# Substitutions in an Antibody Against a Biotin/Lipoyl-Containing Protein

Our target is a biotin/lipoyl-containing protein from Mesorhizobium, possibly one domain of it.

Target sequence: MRSTLKMPKVGDAVDEVVINDIQAKIGAKVVEGQTLFVVETDKSQVEIPAPFGGTVVEILIAVGDDVKTGAPTLVLEV

Starting antibody, heavy and light variable chains, each numbered sequentially: VH: EVQLVESGGGLVQPGGSLRLSCAASGFTFNDYFIHWVRQAPGKGLEWVASILPYDGSTSYADSVKGRFTISADTSKNTAYLQMNSLRAEDTAVYYCARVHLPDSEEVDISVAALGYWGQGTLVTVSS VL: DIQMTQSPSSLSASVGDRVTITCRASQSVKDYFAWYQQKPGKAPKLLIYSADTLESGVPSRFSGSRSGTDFTLTISSLQPEDFATYYCQQSIEYPWTFGQGTKVEIK

The two are predicted to dock like this:
């Protein structure tokens, strides 16, 4: 099964974040809790962890992108 | 089908030891934390310990640090909770649990909701 | 540690009533928050994750919401099978903590 992971709500007043770093790699296996990418808000950097294990099959974001809460980020095959 | 089956509960005297097992099937064992959550009779839920078999990282509640050890055997798809120096307040049903996997093509990244639970095993610590 | 305080500790209601259970976190847990239902002799069952998202197979009469550190579970029209104890839980940091539970009894 393929799951498209959506950008979580990073903070109550935060509707959009900037992608600072992408640690996930196409074809790589990730485990629950493993950092997928890092986002930047007005106040801080936030690591975004994998919600479950799987294989990265697509990355839909790039470093420097402005990404809204709920927008697709990457696809895992589980 | 994801399944978690606890075993090893029983009656033990204070100061004694037990080892609980959580046999897992239906998923890639290394990739997910296994959590132990306990419930004393008539009481609420208390998180006890967690392990990620992939790298062996562990976390413990303060109430059990130094007395309980969580471990995993990846060749058997089984997590263990070694309980030493048992006390009356450790009397509880012990559950093992794992994060849910939403049945959806689109998933919010927020995590650590426990969707898979075993049926529990009772540990009674009594003189 | 993050304390999760549920209110009320118990309640009685009639079939068809709207039931509201609240949970307050002692500090921000963002959306790393879940609701569970537990019936006697059974393991807890996940109802809601990410504060407001219904788990698959959970009836639509259940809903969750967040306002800051205050979380609410609502049952829009209570059914006999909803007699249970409900727990909230934060998962933003270890130790993971649960609320003390709210027992819902049917009149």
């Amino acid at each position: 099964m393929r799951s498209t992971l959506k950008m979580p709500k990073v903070g109550d007043a935060v509707d959009e974040v900037v992608i600072n770093d992408i640690q996930a790699k196409i074809g790589a296996k990730v485990v629950e809790g493993q950092t997928l990418f890092v986002v930047e808000t007005d106040k801080s950097q936030v690591e975004i962890p994998a919600p479950f294990g799987g294989t990265v099959v697509e990355i839909l974001i790039a470093v420097g992108d402005d990404v809204k809460t709920g927008a697709p980020t990457l696809v895992l095959e589980v | 089908e994801v399944q978690l089956v606890e075993s090893g509960g029983g009656l033990v005297q204070p100061g004694g030891s037990l080892r609980l097992s959580c046999a897992a099937s239906g998923f890639t064992f290394n990739d997910y934390f296994i959590h132990w959550v306990r419930q004393a009779p008539g009481k609420g839920l208390e998180w006890v310990a967690s392990i990620l078999p992939y790298d062996g990282s562990t976390s413990y509640a303060d109430s059990v640090k130094g007395r309980f050890t969580i471990s995993a055997d990846t060749s058997k798809n089984t997590a263990y909770l070694q309980m030493n120096s048992l006390r009356a307040e450790d009397t509880a049903v012990y559950y093992c649990a794992r994060v849910h996997l939403p049945d959806s093509e689109e998933v919010d990244i927020s995590v650590a909701a426990l969707g898979y639970w075993g049926q529990g095993t009772l540990v009674t610590v009594s003189s | 540690d993050i304390q999760m305080t549920q209110s009320p500790s118990s309640l009685s209601a009639s079939v068809g009533d709207r039931v509201t259970i609240t949970c307050r976190a002692s500090q921000s847990v963002k959306d790393y928050f879940a609701w569970y239902q537990q019936k006697p002799g059974k393991a807890p069952k996940l109802l809601i994750y990410s504060a407001d998202t219904l788990e698959s197979g959970v009836p639509s009469r259940f809903s969750g919401s967040r306002s800051g550190t205050d979380f609410t579970l609502t049952i829009s029209s209570l059914q006999p099978e909803d007699f249970a104890t409900y727990y909230c839980q934060q998962s933003i940091e270890y130790p993971w903590t649960f609320g003390q539970g709210t027992k819902v009894e049917i009149k």

The structures and binding effects I describe are plausible, but they are computed, not measured.

## Heavy-chain Y32L

We begin in CDR-H1. Heavy-chain Y32 packs against target loop residues E32, F52 and G53, and its side chain hydrogen-bonds to the backbone of G53. The substitution is leucine.

When Y32L is modeled, the complex with the target is destabilized, so the starting design remains the incumbent. The model finds no reliable placement for L32. Leucine is greasy but has neither an aromatic ring nor a hydroxyl, and losing the ring's broad contact surface is a likely reason.

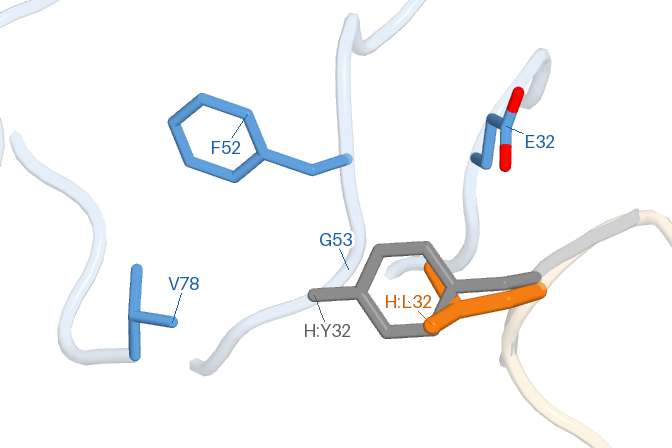
Heavy-chain Y32L near target E32, F52, G53 and V78, with the old side chain in gray, the new one in orange and the target's residues in blue. Only one of the repeated predictions is pictured each time, with dashes for its possible hydrogen bonds; the text counts only contacts that most of the models share.

## Heavy-chain D108W with light-chain K30Y/E93D

This mutant carries three substitutions. Heavy-chain D108, in CDR-H3, only grazes target K6 and P8. Light-chain K30, in CDR-L1, just brushes target V10. Light-chain E93, in CDR-L3, has no lasting contact with the target.

Predicted binding to the target under D108W with K30Y/E93D is improved, and all three substitutions carry forward into a new incumbent. W108 now packs on K6, M7, P8, T69 and G70, while light-chain Y30 packs on K9, V10, G11 and D12. D93 still makes no steady contact. Two large aromatic residues probably cover more of the target than the charged ones did, but the trial cannot divide the credit.

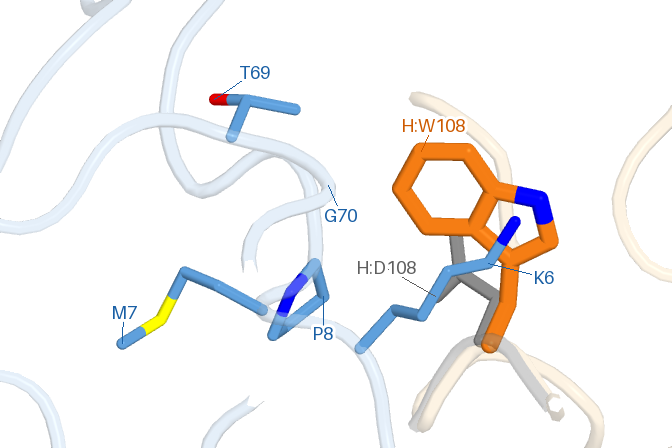
Heavy-chain D108W beside target K6, M7, P8, T69 and G70.

## Heavy-chain V107T

Staying in CDR-H3, heavy-chain V107 pairs backbone to backbone with target strand residues T4 and K6, and its side chain packs on F52. Threonine is close to valine in size but more polar.

Set against the incumbent, V107T is predicted to match it, and the incumbent stays. T107 keeps both backbone hydrogen bonds and the F52 contact, although neighboring heavy-chain S104 loses its backbone hydrogen bond to target S3. The similar size of the two side chains probably explains why so little changes.

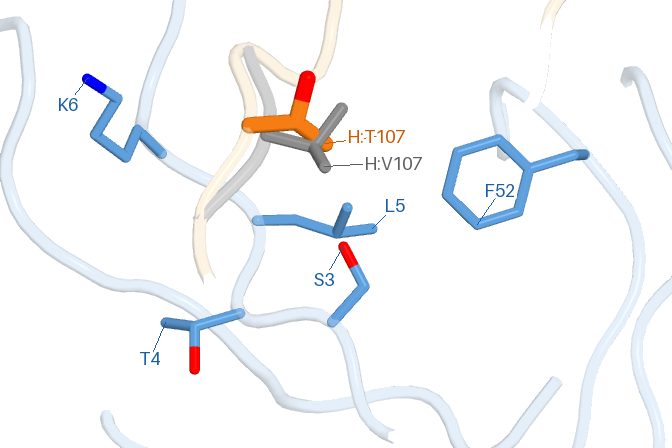
Heavy-chain V107T near target S3, T4, L5, K6 and F52.

## Heavy-chain L101M/E105K

Two more CDR-H3 positions change together. Heavy-chain L101 packs on target F52 and V78, and heavy-chain E105 shares a backbone-to-backbone hydrogen bond with T4.

When L101M/E105K is modeled, the complex with the target is stabilized, and both substitutions join the incumbent. Yet the listed contacts do not change: M101 still packs on F52 and V78, and K105 keeps its backbone bond to T4. The contacts therefore don't explain the gain, and we can't say which substitution matters.

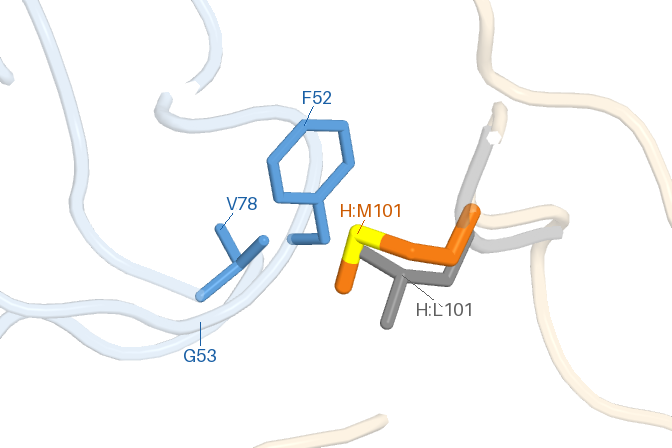
Heavy-chain L101M facing target F52, G53 and V78.

## Heavy-chain M101G

The same position is now tested alone. Heavy-chain M101 packs on target F52 and V78; glycine leaves essentially no side chain there.

Predicted binding to the target under M101G is severely impaired, and the incumbent keeps M101. G101 merely skims F52. Neighboring heavy-chain P102 picks up a contact with V78, but evidently not enough to compensate. The likely reason is the lost hydrophobic bulk.

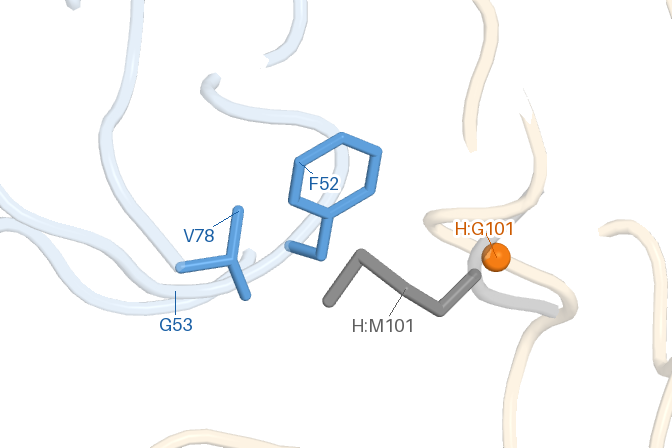
Heavy-chain M101G facing target F52, G53 and V78.

## Heavy-chain D31M with light-chain D31E

Both chains have an aspartate at position 31. Heavy-chain D31, in CDR-H1, forms a salt bridge with target K29, packs on V31 and pairs backbone to backbone with E32. Light-chain D31, in CDR-L1, lightly touches P8 and K9.

Set against the incumbent, D31M with D31E is predicted to underperform it, so neither substitution is kept. Heavy-chain M31 packs on V31 and G53 and retains the backbone bond to E32, but the salt bridge is gone. Light-chain E31 has only a faint contact with K9. Losing the charge opposite K29 is a plausible cause, though the paired light-chain change leaves some doubt.

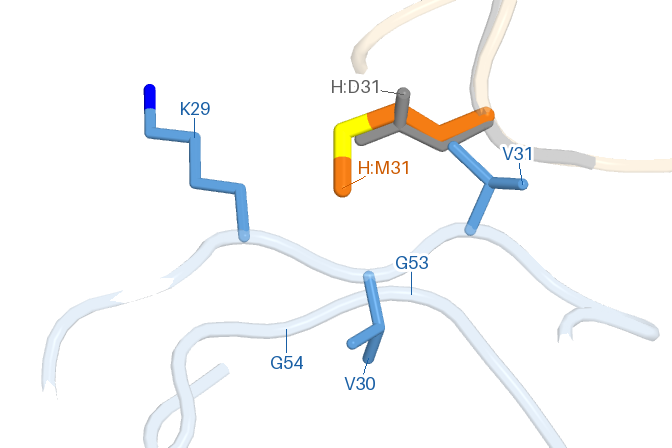
Heavy-chain D31M near target K29, V30, V31, G53 and G54.

## Heavy-chain E106D/I109P

Back in CDR-H3, heavy-chain E106 packs on target K6. Heavy-chain I109 reaches into a greasier area, packing on L5, K6, P8, F37 and I48, with a backbone-to-backbone hydrogen bond to K6.

When E106D/I109P is modeled, the complex with the target is strongly destabilized, and the incumbent stands. D106 still packs on K6. P109 reaches only L5, P8 and I48, and the backbone bond disappears. Proline's backbone nitrogen has no hydrogen to donate, which may contribute, but the two substitutions were not separated.

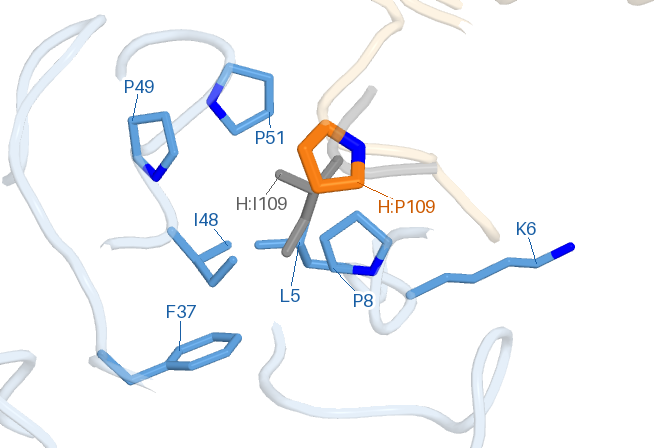
Heavy-chain I109P near target L5, K6, P8, F37, I48, P49 and P51.

## Heavy-chain Y54S/V99N with light-chain Y30L

This mutant changes three contact residues. Heavy-chain Y54, in CDR-H2, packs on target V31. Heavy-chain V99, in CDR-H3, packs on E32. Light-chain Y30 packs on V10, G11 and D12.

Predicted binding to the target under Y54S/V99N with Y30L is severely impaired, and none of the three is adopted. The model cannot place S54, N99 or L30 with confidence. The set removes two aromatic rings and makes position 99 more polar, so a loss of packing is the likely theme, with no single substitution to blame.

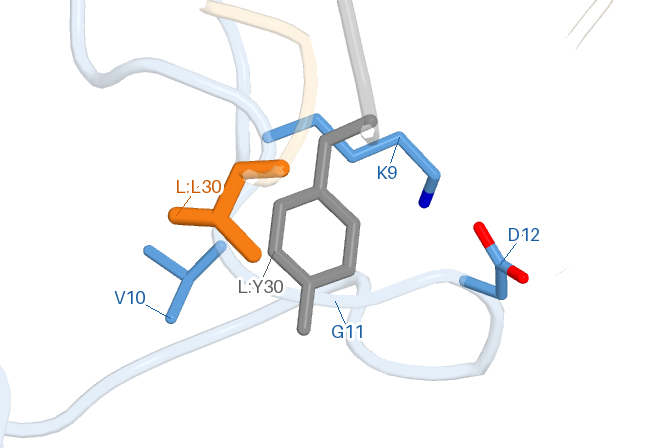
Light-chain Y30L near target K9, V10, G11 and D12.

## Heavy-chain F33I with light-chain Y32I

Here two aromatic residues become isoleucine. Heavy-chain F33, in CDR-H1, packs on target E32 and makes a backbone hydrogen bond to it. Light-chain Y32, in CDR-L1, packs on P8.

Set against the incumbent, F33I with Y32I is predicted to fall far short of it, and the incumbent stays. Heavy-chain I33 keeps both listed contacts with E32. Light-chain I32 has no steady hold on the target, and heavy-chain V111 also loses its contact with F52. The missing light-chain aromatic contact may matter, but the pair cannot be untangled.

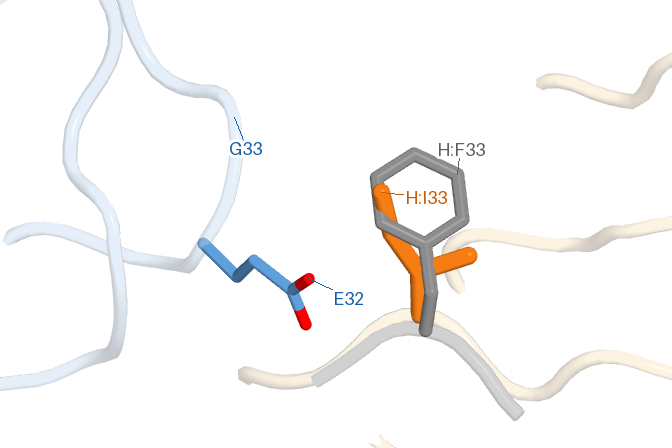
Heavy-chain F33I near target E32 and G33.

## Heavy-chain I109T

Now heavy-chain I109 changes alone. It packs on target L5, K6, P8, F37 and I48 and holds its backbone bond to K6. Threonine is smaller and carries a hydroxyl.

When I109T is modeled, the complex with the target is strongly destabilized, and I109 remains in the incumbent. T109 retains the backbone bond and even adds a side-chain hydrogen bond to the backbone of K6, but its packing shrinks to P8 and I48. The added polar contact probably doesn't repay the lost hydrophobic contact.

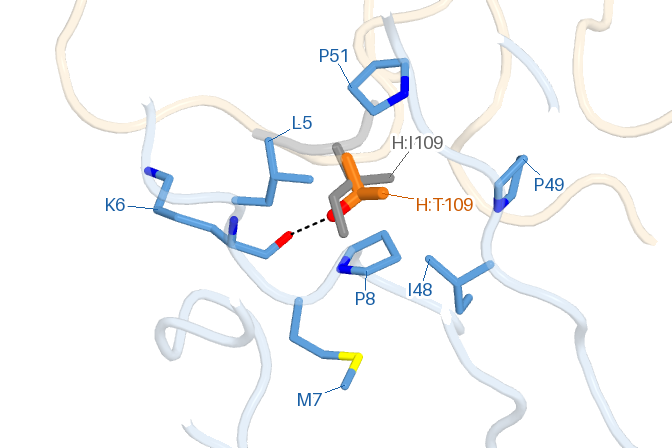
Heavy-chain I109T near target L5, K6, M7, P8, I48, P49 and P51.

## Heavy-chain H35T

Heavy-chain H35, in CDR-H1, makes only slight contact with target E32. Threonine is smaller and uncharged.

Predicted binding to the target under H35T is severely impaired, and H35 stays. The model gives no dependable position for T35. With so little contact to lose, the interface alone does not account for the size of the drop.

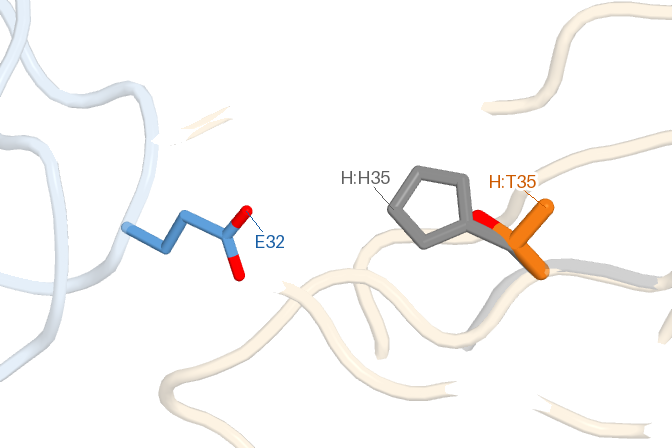
Heavy-chain H35T near target E32, with the mutant laid onto the earlier design's pose.

## Heavy-chain V99T/M101L/K105E

Three CDR-H3 substitutions come together, two of them restoring starting residues. Heavy-chain V99 packs on target E32, M101 packs on F52 and V78, and K105 pairs through its backbone with T4.

Set against the incumbent, V99T/M101L/K105E is predicted to match it, so nothing is carried forward. T99 still packs on E32 and adds a hydrogen bond to it. L101 and E105 keep the contacts of the residues they replace, and light-chain Y30 gains contact with K9. Preserved contacts fit the even result, but opposing effects could be hidden within the set.

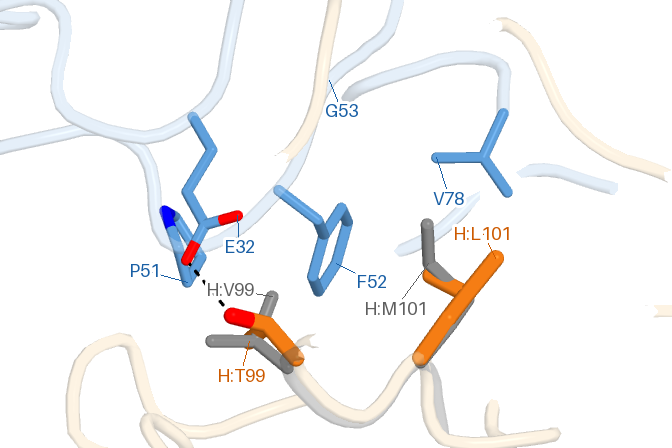
Heavy-chain M101L and V99T near target E32, P51, F52, G53 and V78.

## Heavy-chain Y54K/V107R

Heavy-chain Y54 packs on target V31. Heavy-chain V107 pairs through its backbone with T4 and K6 and packs on F52. Both become long and positively charged.

When Y54K/V107R is modeled, the complex with the target is strongly destabilized, and the incumbent holds. Neither K54 nor R107 settles into a trustworthy position. Placing positive charge near K6 is a likely problem, but the trial doesn't separate the two substitutions.

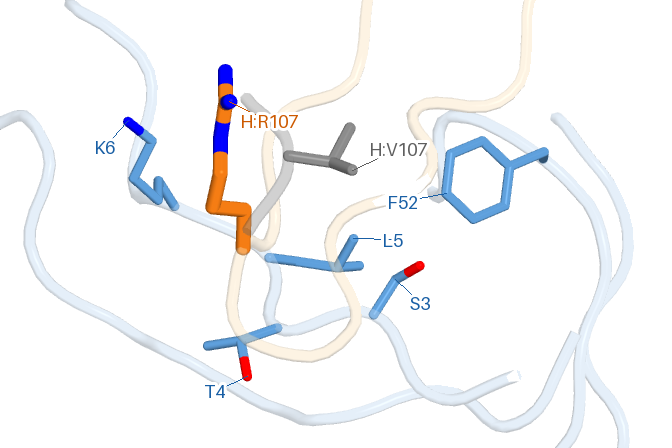
Heavy-chain V107R near target S3, T4, L5, K6 and F52, with the mutant laid onto the earlier design's pose.

## Heavy-chain H35K/S104Y/V107E

Heavy-chain H35 lightly touches target E32, and S104 skirts M1, R2 and S3. V107 again pairs with T4 and K6 and packs on F52.

Predicted binding to the target under H35K/S104Y/V107E is severely impaired, and all three substitutions are dropped. None of the new side chains has a reliable placement. Replacing greasy V107 with a charged residue may cost the F52 contact, but the blame cannot be assigned within the set.

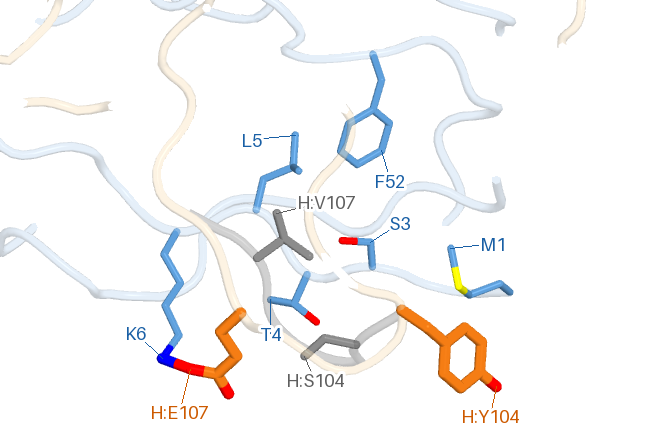
Heavy-chain V107E and S104Y near target M1, S3, T4, L5, K6 and F52.

## Heavy-chain H35R

Position 35 is tested alone once more. Heavy-chain H35 barely reaches target E32, and arginine offers a longer, positively charged side chain.

Set against the incumbent, H35R is predicted to outperform it by a wide margin, and R35 carries forward. R35 forms a salt bridge with E32, and light-chain Y30 gains contact with K9. The attraction between opposite charges is the likely reason.

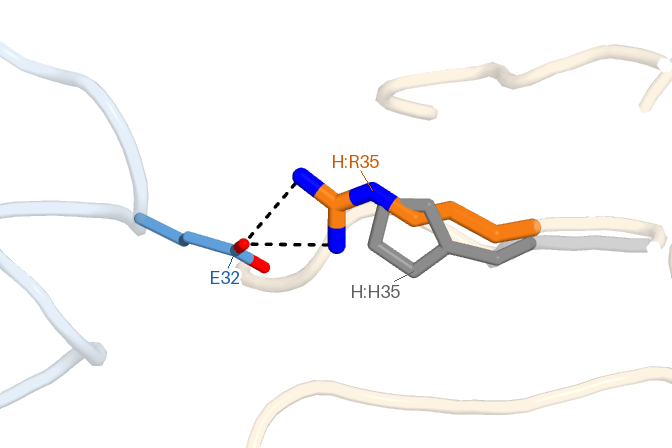
Heavy-chain H35R near target E32.

## Heavy-chain Y32F/S104I with light-chain Y30W

Heavy-chain Y32 packs on target F52 and G53 and hydrogen-bonds through its side chain to the backbone of G53. Heavy-chain S104 lightly touches R2 and S3. Light-chain Y30 packs on K9, V10, G11 and D12.

When Y32F/S104I with Y30W is modeled, the complex with the target is essentially unaffected, and the incumbent stays. F32 keeps F52 but loses G53, while I104 still makes only light contact. W30 shifts to V10, V46 and I48. Elsewhere, heavy-chain D103 gains M1 and light-chain D31 gains P8, but light-chain S28 loses its hydrogen bond to D12. Keeping aromatic rings at both positions may help balance these gains and losses.

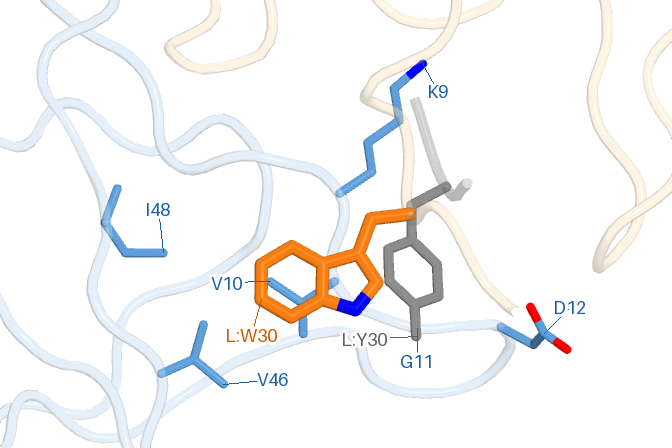
Light-chain Y30W near target K9, V10, G11, D12, V46 and I48.

## Heavy-chain D103E/V111M with light-chain Y30K

Heavy-chain D103 faintly touches target M1, and V111 packs on P51 and F52. Light-chain Y30 packs on K9, V10, G11 and D12.

Predicted binding to the target under D103E/V111M with Y30K is severely impaired, and the incumbent is unchanged. E103 and M111 keep their predecessors' contacts. K30 packs only on V10, though its side chain also hydrogen-bonds to that residue's backbone, and light-chain Y32 loses P8. The reduced aromatic contact is a likely contributor, with the other two substitutions still in play.

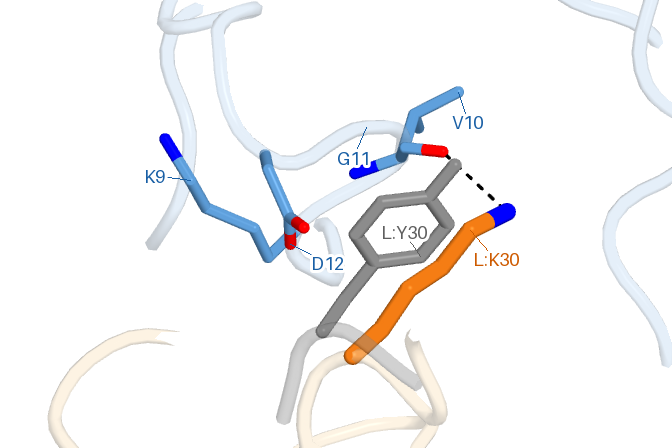
Light-chain Y30K near target K9, V10, G11 and D12.

## Heavy-chain V99R

Finally, heavy-chain V99, which packs on target E32, becomes arginine on its own.

Set against the incumbent, V99R is predicted to underperform it badly, and V99 is kept. R99 does gain contacts: it packs on E32 and P51, forms a salt bridge with E32 and hydrogen-bonds to the backbone of P51. Heavy-chain Y32, however, loses G53. The contacts alone do not explain so large a loss, and they remind us that a new salt bridge need not mean better predicted binding.

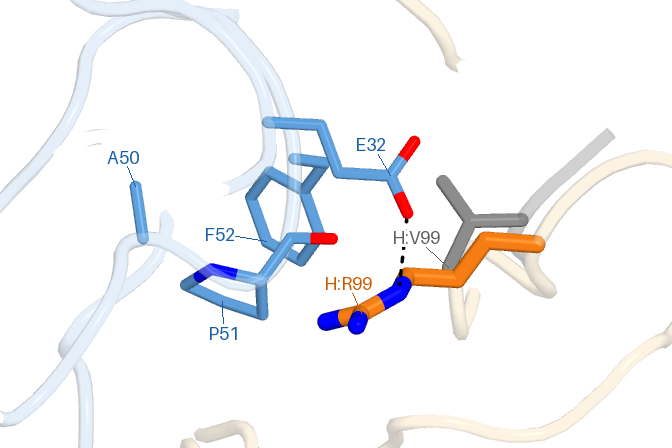
Heavy-chain V99R near target E32, A50, P51 and F52.

## The final design

The overall best is the incumbent that took on H35R. It combines heavy-chain H35R/L101M/E105K/D108W with light-chain K30Y/E93D, and its predicted binding is far better than the starting antibody's.

Final antibody, heavy and light variable chains: VH: EVQLVESGGGLVQPGGSLRLSCAASGFTFNDYFIRWVRQAPGKGLEWVASILPYDGSTSYADSVKGRFTISADTSKNTAYLQMNSLRAEDTAVYYCARVHMPDSKEVWISVAALGYWGQGTLVTVSS VL: DIQMTQSPSSLSASVGDRVTITCRASQSVYDYFAWYQQKPGKAPKLLIYSADTLESGVPSRFSGSRSGTDFTLTISSLQPEDFATYYCQQSIDYPWTFGQGTKVEIK

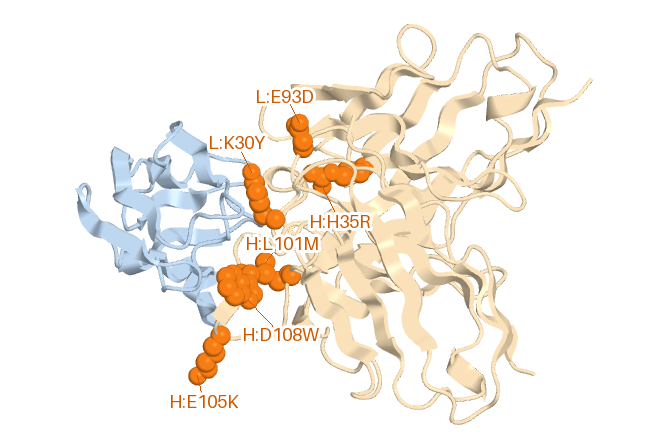
The whole final complex, with the target in pale blue, the binder in pale orange and the side chains that differ from the start as orange spheres.

## What this target wants from a binder

The predictions favor a largely greasy CDR-H3 with well-placed charges around it. The clearest hydrophobic positions are heavy-chain I109, where threonine alone is very costly, and M101, where glycine is. Leucine at 101 appears tolerable within a set. At V107, threonine is tolerated, while the sets containing arginine or glutamate fare far worse.

For charge, the strongest single lesson is heavy-chain R35 opposite target E32. Lysine fails there, but only alongside two other substitutions. Heavy-chain D31 opposite K29 also looks worth keeping, with less certainty. Position 99 warns against adding charge freely: valine suits it, threonine is tolerated within a set, and arginine is strongly disfavored.

Aromatic residues appear to suit the edges. At heavy-chain 32, leucine alone is worse, while phenylalanine is tolerated within a set. At light-chain 30, tyrosine or tryptophan accompanies the better outcomes, and leucine or lysine the poor ones, always with other changes present. Heavy-chain W108 covers a broad patch and arrived with a gain it shares with two other substitutions. Heavy-chain Y54 and F33 and light-chain Y32 also seem best left aromatic, although none was tested alone.

What the predictions advise against, then, is trimming the hydrophobic contacts of CDR-H3, putting charge at heavy-chain 99 or 107, or judging a substitution by its number of new contacts alone.